# Mutating a helical minibinder against a DUF4279 domain

The site on this DUF4279 domain-containing protein from Xanthomonadaceae poses a problem of mixed chemistry. Its strands expose aromatic rings among acidic and basic side chains, so a binder must cover greasy patches without stranding the charges beside them. Every structure and binding outcome here is a computed prediction, with no assay behind it.

Target sequence: MMSSEPHLTSDNFCSIAIYLYGNSISLESVSALLGLTPTRSRNRGDVRVTSSGSEVVQKIGFWEYRVKVNVDQASSSLFELMDLVKCDSLLGQAGIEKAELDIFVPLESGDSESGFSMEMPSGFLARLSKLGFDVVVTSR

Starting binder: MEYSPEFLRRQVREFAESLSGRDFEDADDFAEAFEELIGRSGIGFTDFEYMYLLRQVARYLGREEFFPYL

The starting design is the initial running best, and each mutant is built from and compared with the running best.

## Methionine 51 to glutamine, glycine 62 to alanine

Predicted affinity is essentially unchanged, and neither mutation is kept. Binder Met51 packs against target Tyr21 and Ile60, whereas glutamine keeps Ile60 and hydrogen-bonds to target Tyr19 and Gln58. Binder Ala62 rests on target Arg140, which glycine only grazes. The gains may offset the lost packing.

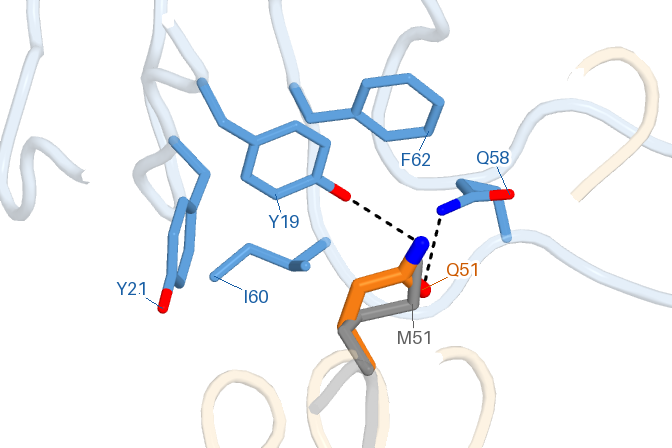
Methionine 51 to glutamine near target Tyr19, Tyr21, Gln58 and Ile60, with the old side chain gray, the new one orange and target residues blue. Dashes in these pictures mark polar contacts in a single prediction; a bond that most other predictions lack is treated as absent in the text.

## Glutamate 64 to glutamine, phenylalanine 67 to isoleucine

This mutant ranks lower and is dropped. In the binder's fourth helix, Glu64 lies against target Phe104 and pairs with Arg140, while the Phe67 backbone hydrogen-bonds to target Arg40. The mutant cannot be placed reliably, and either the lost charge or the lost ring could be responsible.

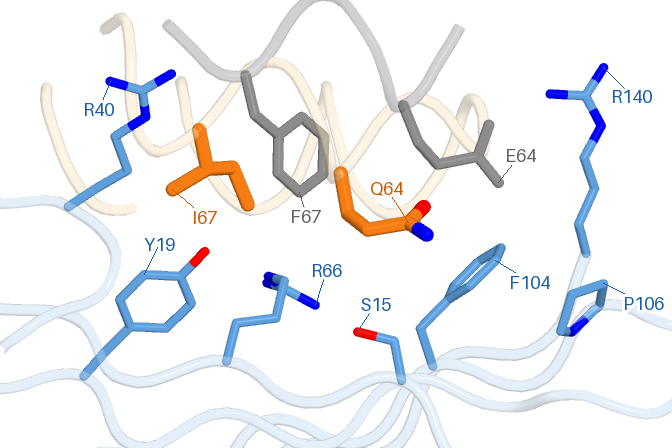
Glutamate 64 to glutamine and phenylalanine 67 to isoleucine, with target Arg40, Phe104 and Arg140.

## Arginine 59 to glutamate

The reversal of charge is predicted to weaken binding and is discarded. Binder Arg59, in the third helix, forms a salt bridge with target Asp102 and packs on Phe104, though it sits near the like-charged Arg66. The mutant's pose is uncertain, but repulsion between glutamate and Asp102 plausibly outweighs any relief near Arg66.

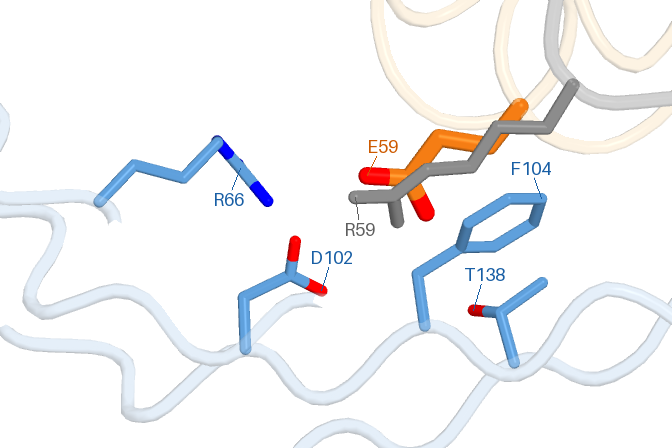
Arginine 59 to glutamate, with target Arg66, Asp102 and Phe104.

## Leucine 70 to arginine

The mutant ranks about level, so leucine stays. The backbone of this terminal binder residue hydrogen-bonds to target Arg40, which the new arginine scarcely reaches. Elsewhere, binder Phe67 gains packing on target Tyr19 and binder Glu64 loses its bridge to target Arg140, shifts that may roughly cancel.

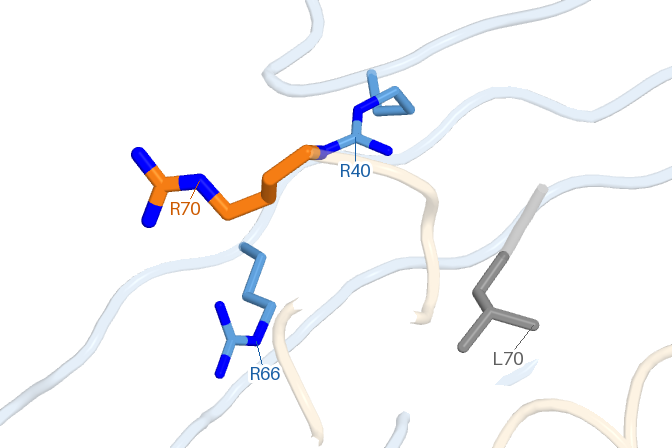
Leucine 70 to arginine near target Arg40 and Arg66, with the old binder overlaid on the new pose.

## Arginine 55 to proline

Predicted affinity is much lower, and the mutation is rejected. Binder Arg55 lies on target Tyr19, hydrogen-bonds to Tyr21 and pairs with Glu100. Proline offers neither the reach nor the charge and may also distort the third helix. No dependable pose emerges.

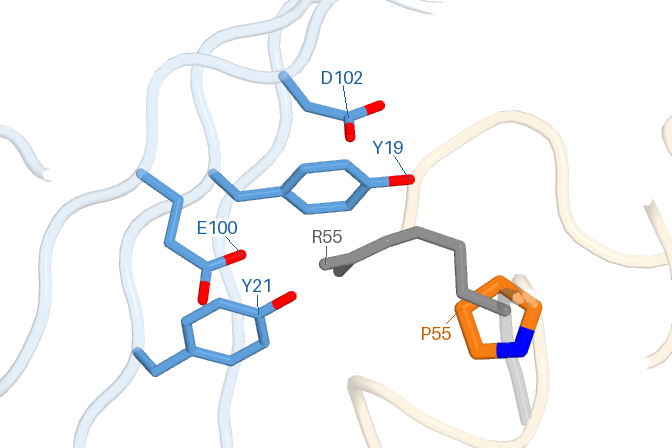
Arginine 55 to proline, overlaid on the earlier pose, with target Tyr19, Tyr21 and Glu100.

## Glutamate 32 to aspartate, glutamate 64 to glycine

This pair is inferior by the score and is set aside. From the second helix, binder Glu32 hydrogen-bonds to target Thr50, Ser52 and Ser54, which the shorter aspartate may struggle to reach. Glycine removes the side chain that meets target Phe104 and Arg140. The pose is unresolved, and the effects cannot be separated.

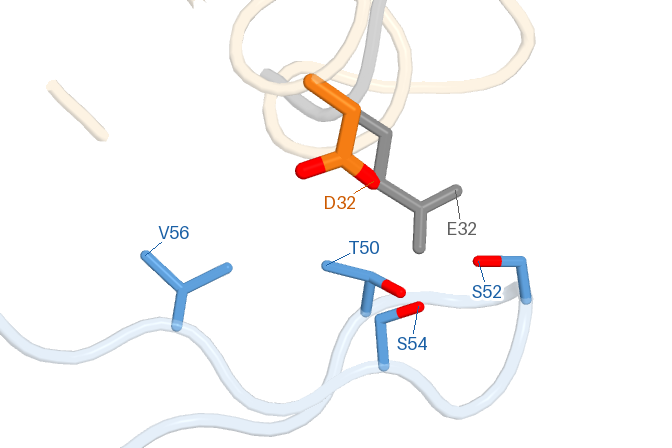
Glutamate 32 to aspartate, with target Thr50, Ser52 and Ser54.

## Arginine 55 to glutamine, arginine 59 to glutamate

The mutant is expected to be a far weaker binder and is not retained. It gives up the positive charges facing target Glu100 and Asp102 and has no trustworthy pose. The decline exceeds that for glutamate 59 alone, suggesting that neutral glutamine cannot stand in for binder Arg55.

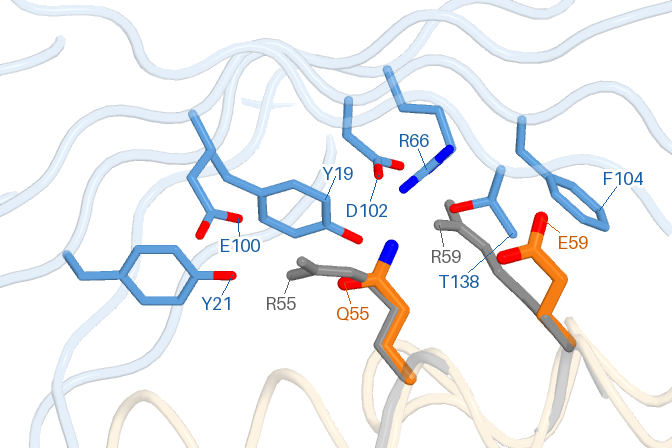
Arginine 55 to glutamine and arginine 59 to glutamate, overlaid on the earlier pose, with target Tyr21, Glu100 and Asp102.

## Aspartate 47 to histidine, proline 68 to tryptophan

These mutations rank lower and are abandoned. Binder Asp47 lies against target Lys59 and Ile60, and the backbone of binder Pro68 hydrogen-bonds to target Arg40. Losing an acid beside lysine or adding a bulky ring could each be costly, but the model is too uncertain to say.

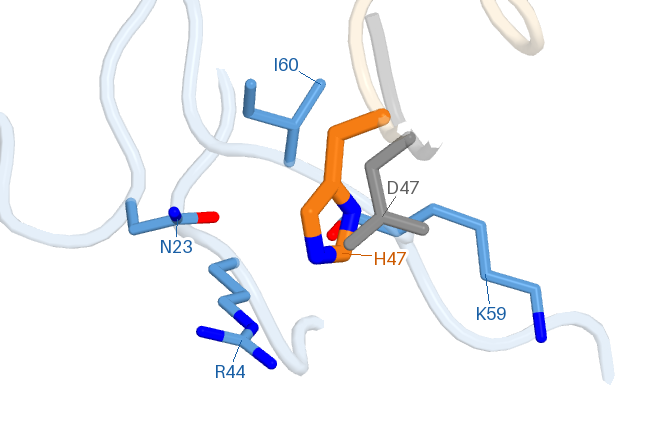
Aspartate 47 to histidine, with target Lys59 and Ile60.

## Tyrosine 50 to leucine, arginine 55 to leucine

Together these are predicted to weaken binding greatly, so the running best stands. Binder Tyr50 loses the ring that rests on target Lys59, and leucine at 55 cannot hydrogen-bond to target Tyr21 or pair with Glu100. No reliable pose results. The earlier mutants make the missing arginine the likelier cause.

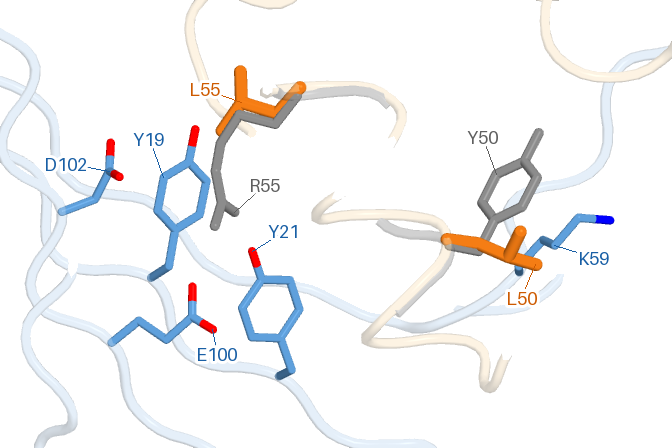
Tyrosine 50 and arginine 55 to leucine, overlaid on the earlier pose, with target Tyr21, Lys59 and Glu100.

## Phenylalanine 48 to serine, methionine 51 to alanine

Predicted affinity is lower, and both are discarded. Binder Phe48 and Met51 jointly cover target Tyr21 and Ile60, with Phe48 also reaching Glu97 and Lys98. Smaller side chains probably leave this patch bare, although the mutant's placement is unclear.

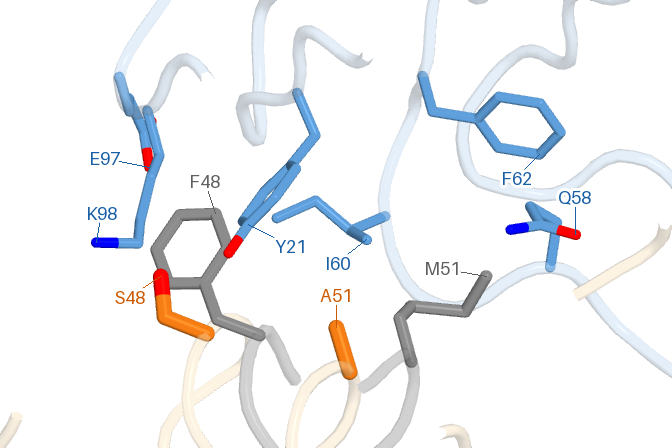
Phenylalanine 48 to serine and methionine 51 to alanine, with target Tyr21, Ile60 and Lys98.

## Phenylalanine 48 to tyrosine

This mutant is superior by the score and becomes the running best. The ring still packs on target Tyr21, Ile60 and Lys98, and it now hydrogen-bonds to Glu97. A hydroxyl seems to suit this border between greasy and acidic surface, even though binder Met51 slips off target Ile60.

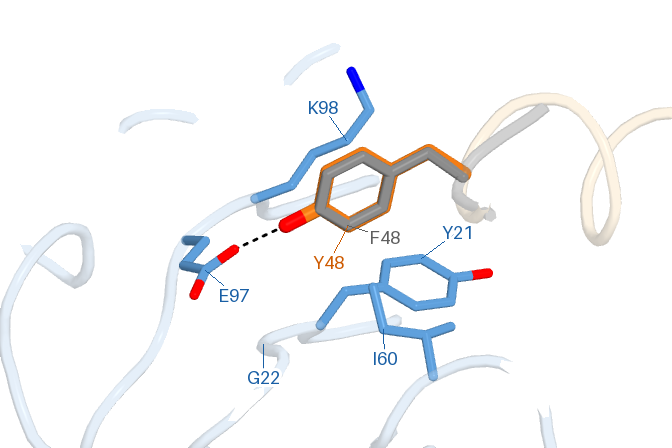
Phenylalanine 48 to tyrosine, with target Tyr21, Ile60, Glu97 and Lys98.

## Leucine 70 to histidine

Predicted binding hardly changes, and the mutation is not adopted. In the running best, binder Leu70 only brushes the target around Arg40, Arg42 and Arg48, and histidine makes no lasting contact. As with arginine, the terminal side chain appears to matter little.

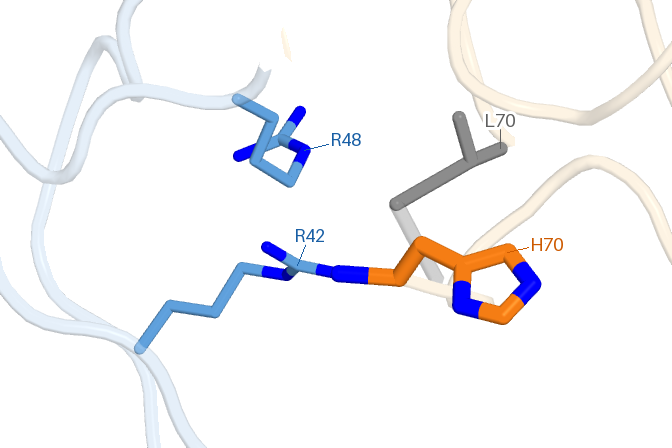
Leucine 70 to histidine near target Arg42 and Arg48, with the old binder overlaid on the new pose.

## Tyrosine 50 to phenylalanine, proline 68 to leucine

The pair is predicted to strengthen binding greatly and is carried forward. The binder's ring at 50 moves from target Lys59 to Ile60. Where Pro68 only skims target Arg40 and Arg42, Leu68 makes a backbone hydrogen bond to Arg40 and packs on Arg66.

Elsewhere, binder Met51 gains packing on target Ile60 and Phe62, binder Tyr60 meets target Arg140, and binder Glu64 loses its bridge to that arginine. Closer nonpolar packing may explain the gain, but neither mutation can be credited alone.

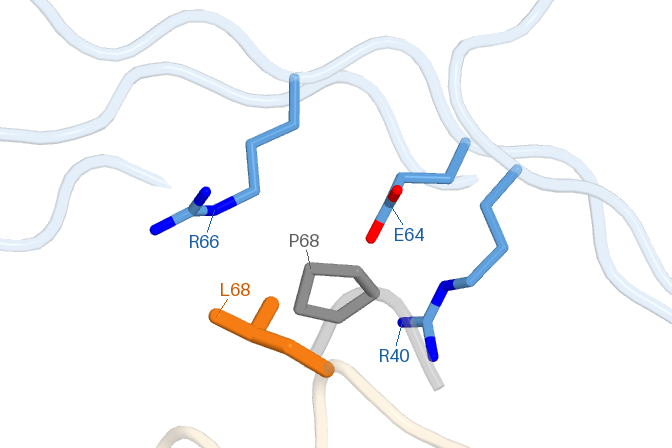
Proline 68 to leucine, with target Arg40, Glu64 and Arg66.

## Tyrosine 48 to glutamate, glutamate 64 to glutamine

This mutant ranks far lower and is rejected. In the running best, binder Tyr48 covers target Tyr21 and Lys98 and hydrogen-bonds to Glu100, while binder Glu64 now pairs with target Arg66. No credible pose is found. An acid beside target Glu100 and the lost salt bridge could both contribute.

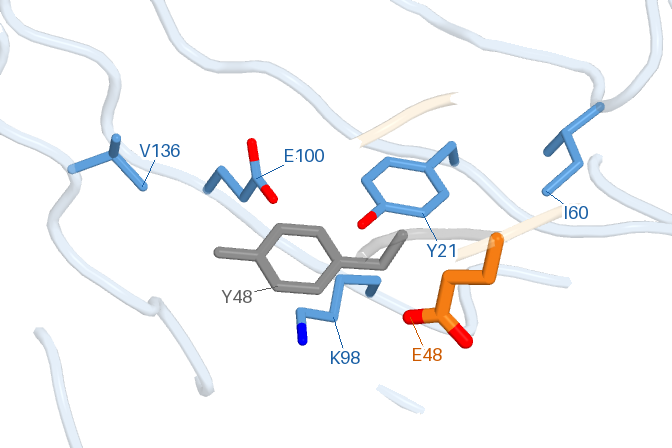
Tyrosine 48 to glutamate, with target Tyr21, Lys98 and Glu100.

## Arginine 55 to asparagine, tyrosine 60 to glutamine

A much weaker binder is expected, and neither mutation is kept. Binder Arg55 now bridges both target Glu100 and Asp102, which short, neutral asparagine cannot do. Glutamine also removes the binder ring lying on target Arg140. The pose is doubtful, but the decline matches the other replacements of Arg55.

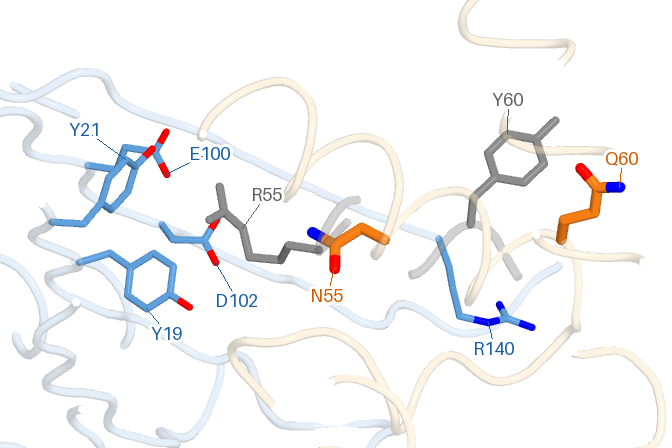
Arginine 55 to asparagine and tyrosine 60 to glutamine, with target Glu100, Asp102 and Arg140.

## Aspartate 47 to leucine, glutamate 64 to tyrosine

The mutant is markedly inferior by the score and is dropped. Binder Asp47 packs on target Ile60, which leucine only grazes. Binder Tyr64 keeps contact with target Phe104 but forfeits the bridge to Arg66. Packing on target Phe62, Thr138 and Arg140 also disappears, apparently outweighing new contacts with target Arg48 and Ser51.

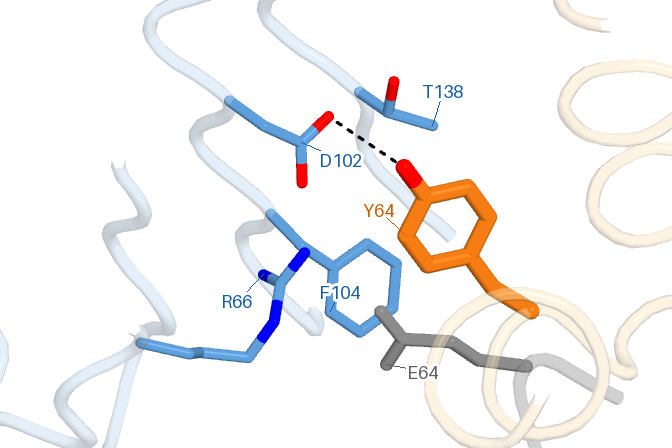
Glutamate 64 to tyrosine, with target Arg66, Asp102 and Phe104.

## Phenylalanine 67 to histidine

Predicted affinity is lower, so phenylalanine remains. Binder His67 retains the backbone hydrogen bond to target Arg40 but loses the packing on Tyr19. The smaller, more polar ring probably covers that aromatic surface less well.

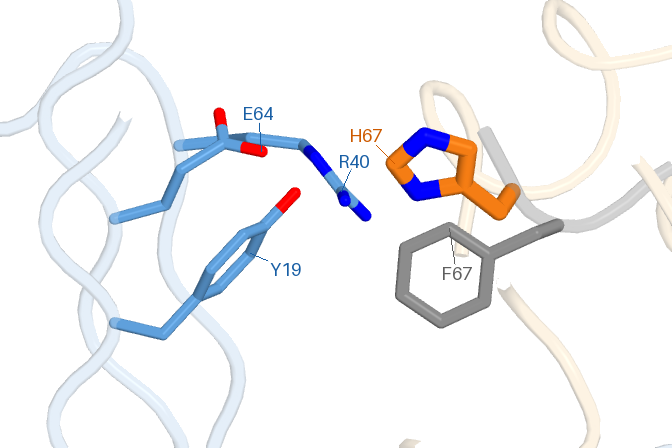
Phenylalanine 67 to histidine, with target Tyr19 and Arg40.

## Alanine 31 to tyrosine, tyrosine 60 to tryptophan

This mutant ranks higher and becomes the running best. Binder Ala31 has no persistent contact, whereas Tyr31 reaches target Val56. Binder Trp60 lies on target Arg140 as tyrosine does, but with a broader ring, and binder Asp47 and Phe50 gain packing on target Lys59. Either larger side chain could supply the benefit.

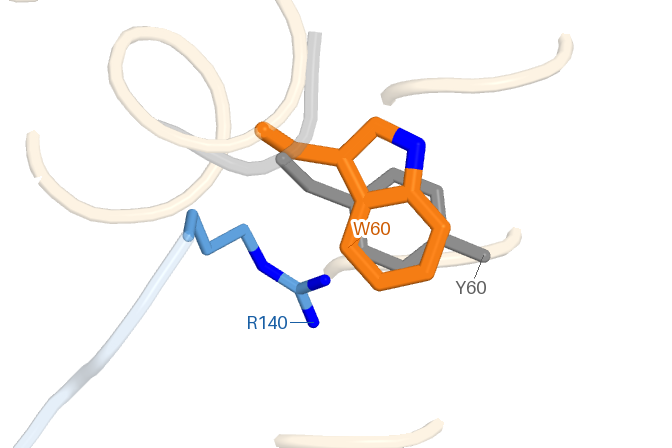
Tyrosine 60 to tryptophan, with target Arg140.

## The resulting design

The overall best carries Tyr31, Tyr48, Phe50, Trp60 and Leu68. Its predicted affinity is far higher than that of the starting design, and its interface is modelled with confidence.

Final binder: MEYSPEFLRRQVREFAESLSGRDFEDADDFYEAFEELIGRSGIGFTDYEFMYLLRQVARWLGREEFFLYL

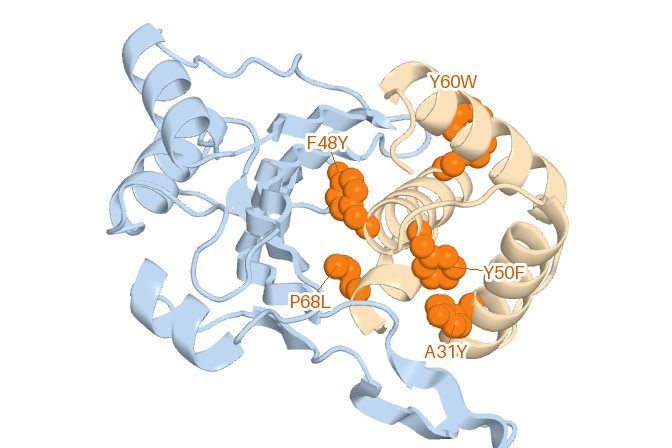
The whole final complex, with the target pale blue, the binder pale orange and side chains that differ from the start as orange spheres.

## What this target wants

The predictions favor arginine at binder positions 55 and 59, facing target Glu100 and Asp102. Every mutant lacking Arg55 ranks far lower. They also favor glutamate at 64, near target Arg66, although it is only ever changed alongside another residue.

Around these charges, the predictions favor generous packing. Binder position 48 suits a tyrosine that covers target Tyr21 and hydrogen-bonds to a nearby glutamate, and position 67 suits phenylalanine against target Tyr19. Binder Phe50 with Leu68, and Tyr31 with Trp60, are supported only as pairs. Position 51 appears to accept methionine or glutamine, and the terminal residue tolerates both replacements tried.

The changes to avoid, on these predictions, are placing acids opposite the target's acidic patch, removing the charges that pair across the interface, and shrinking the side chains that cover target Tyr19 and Tyr21.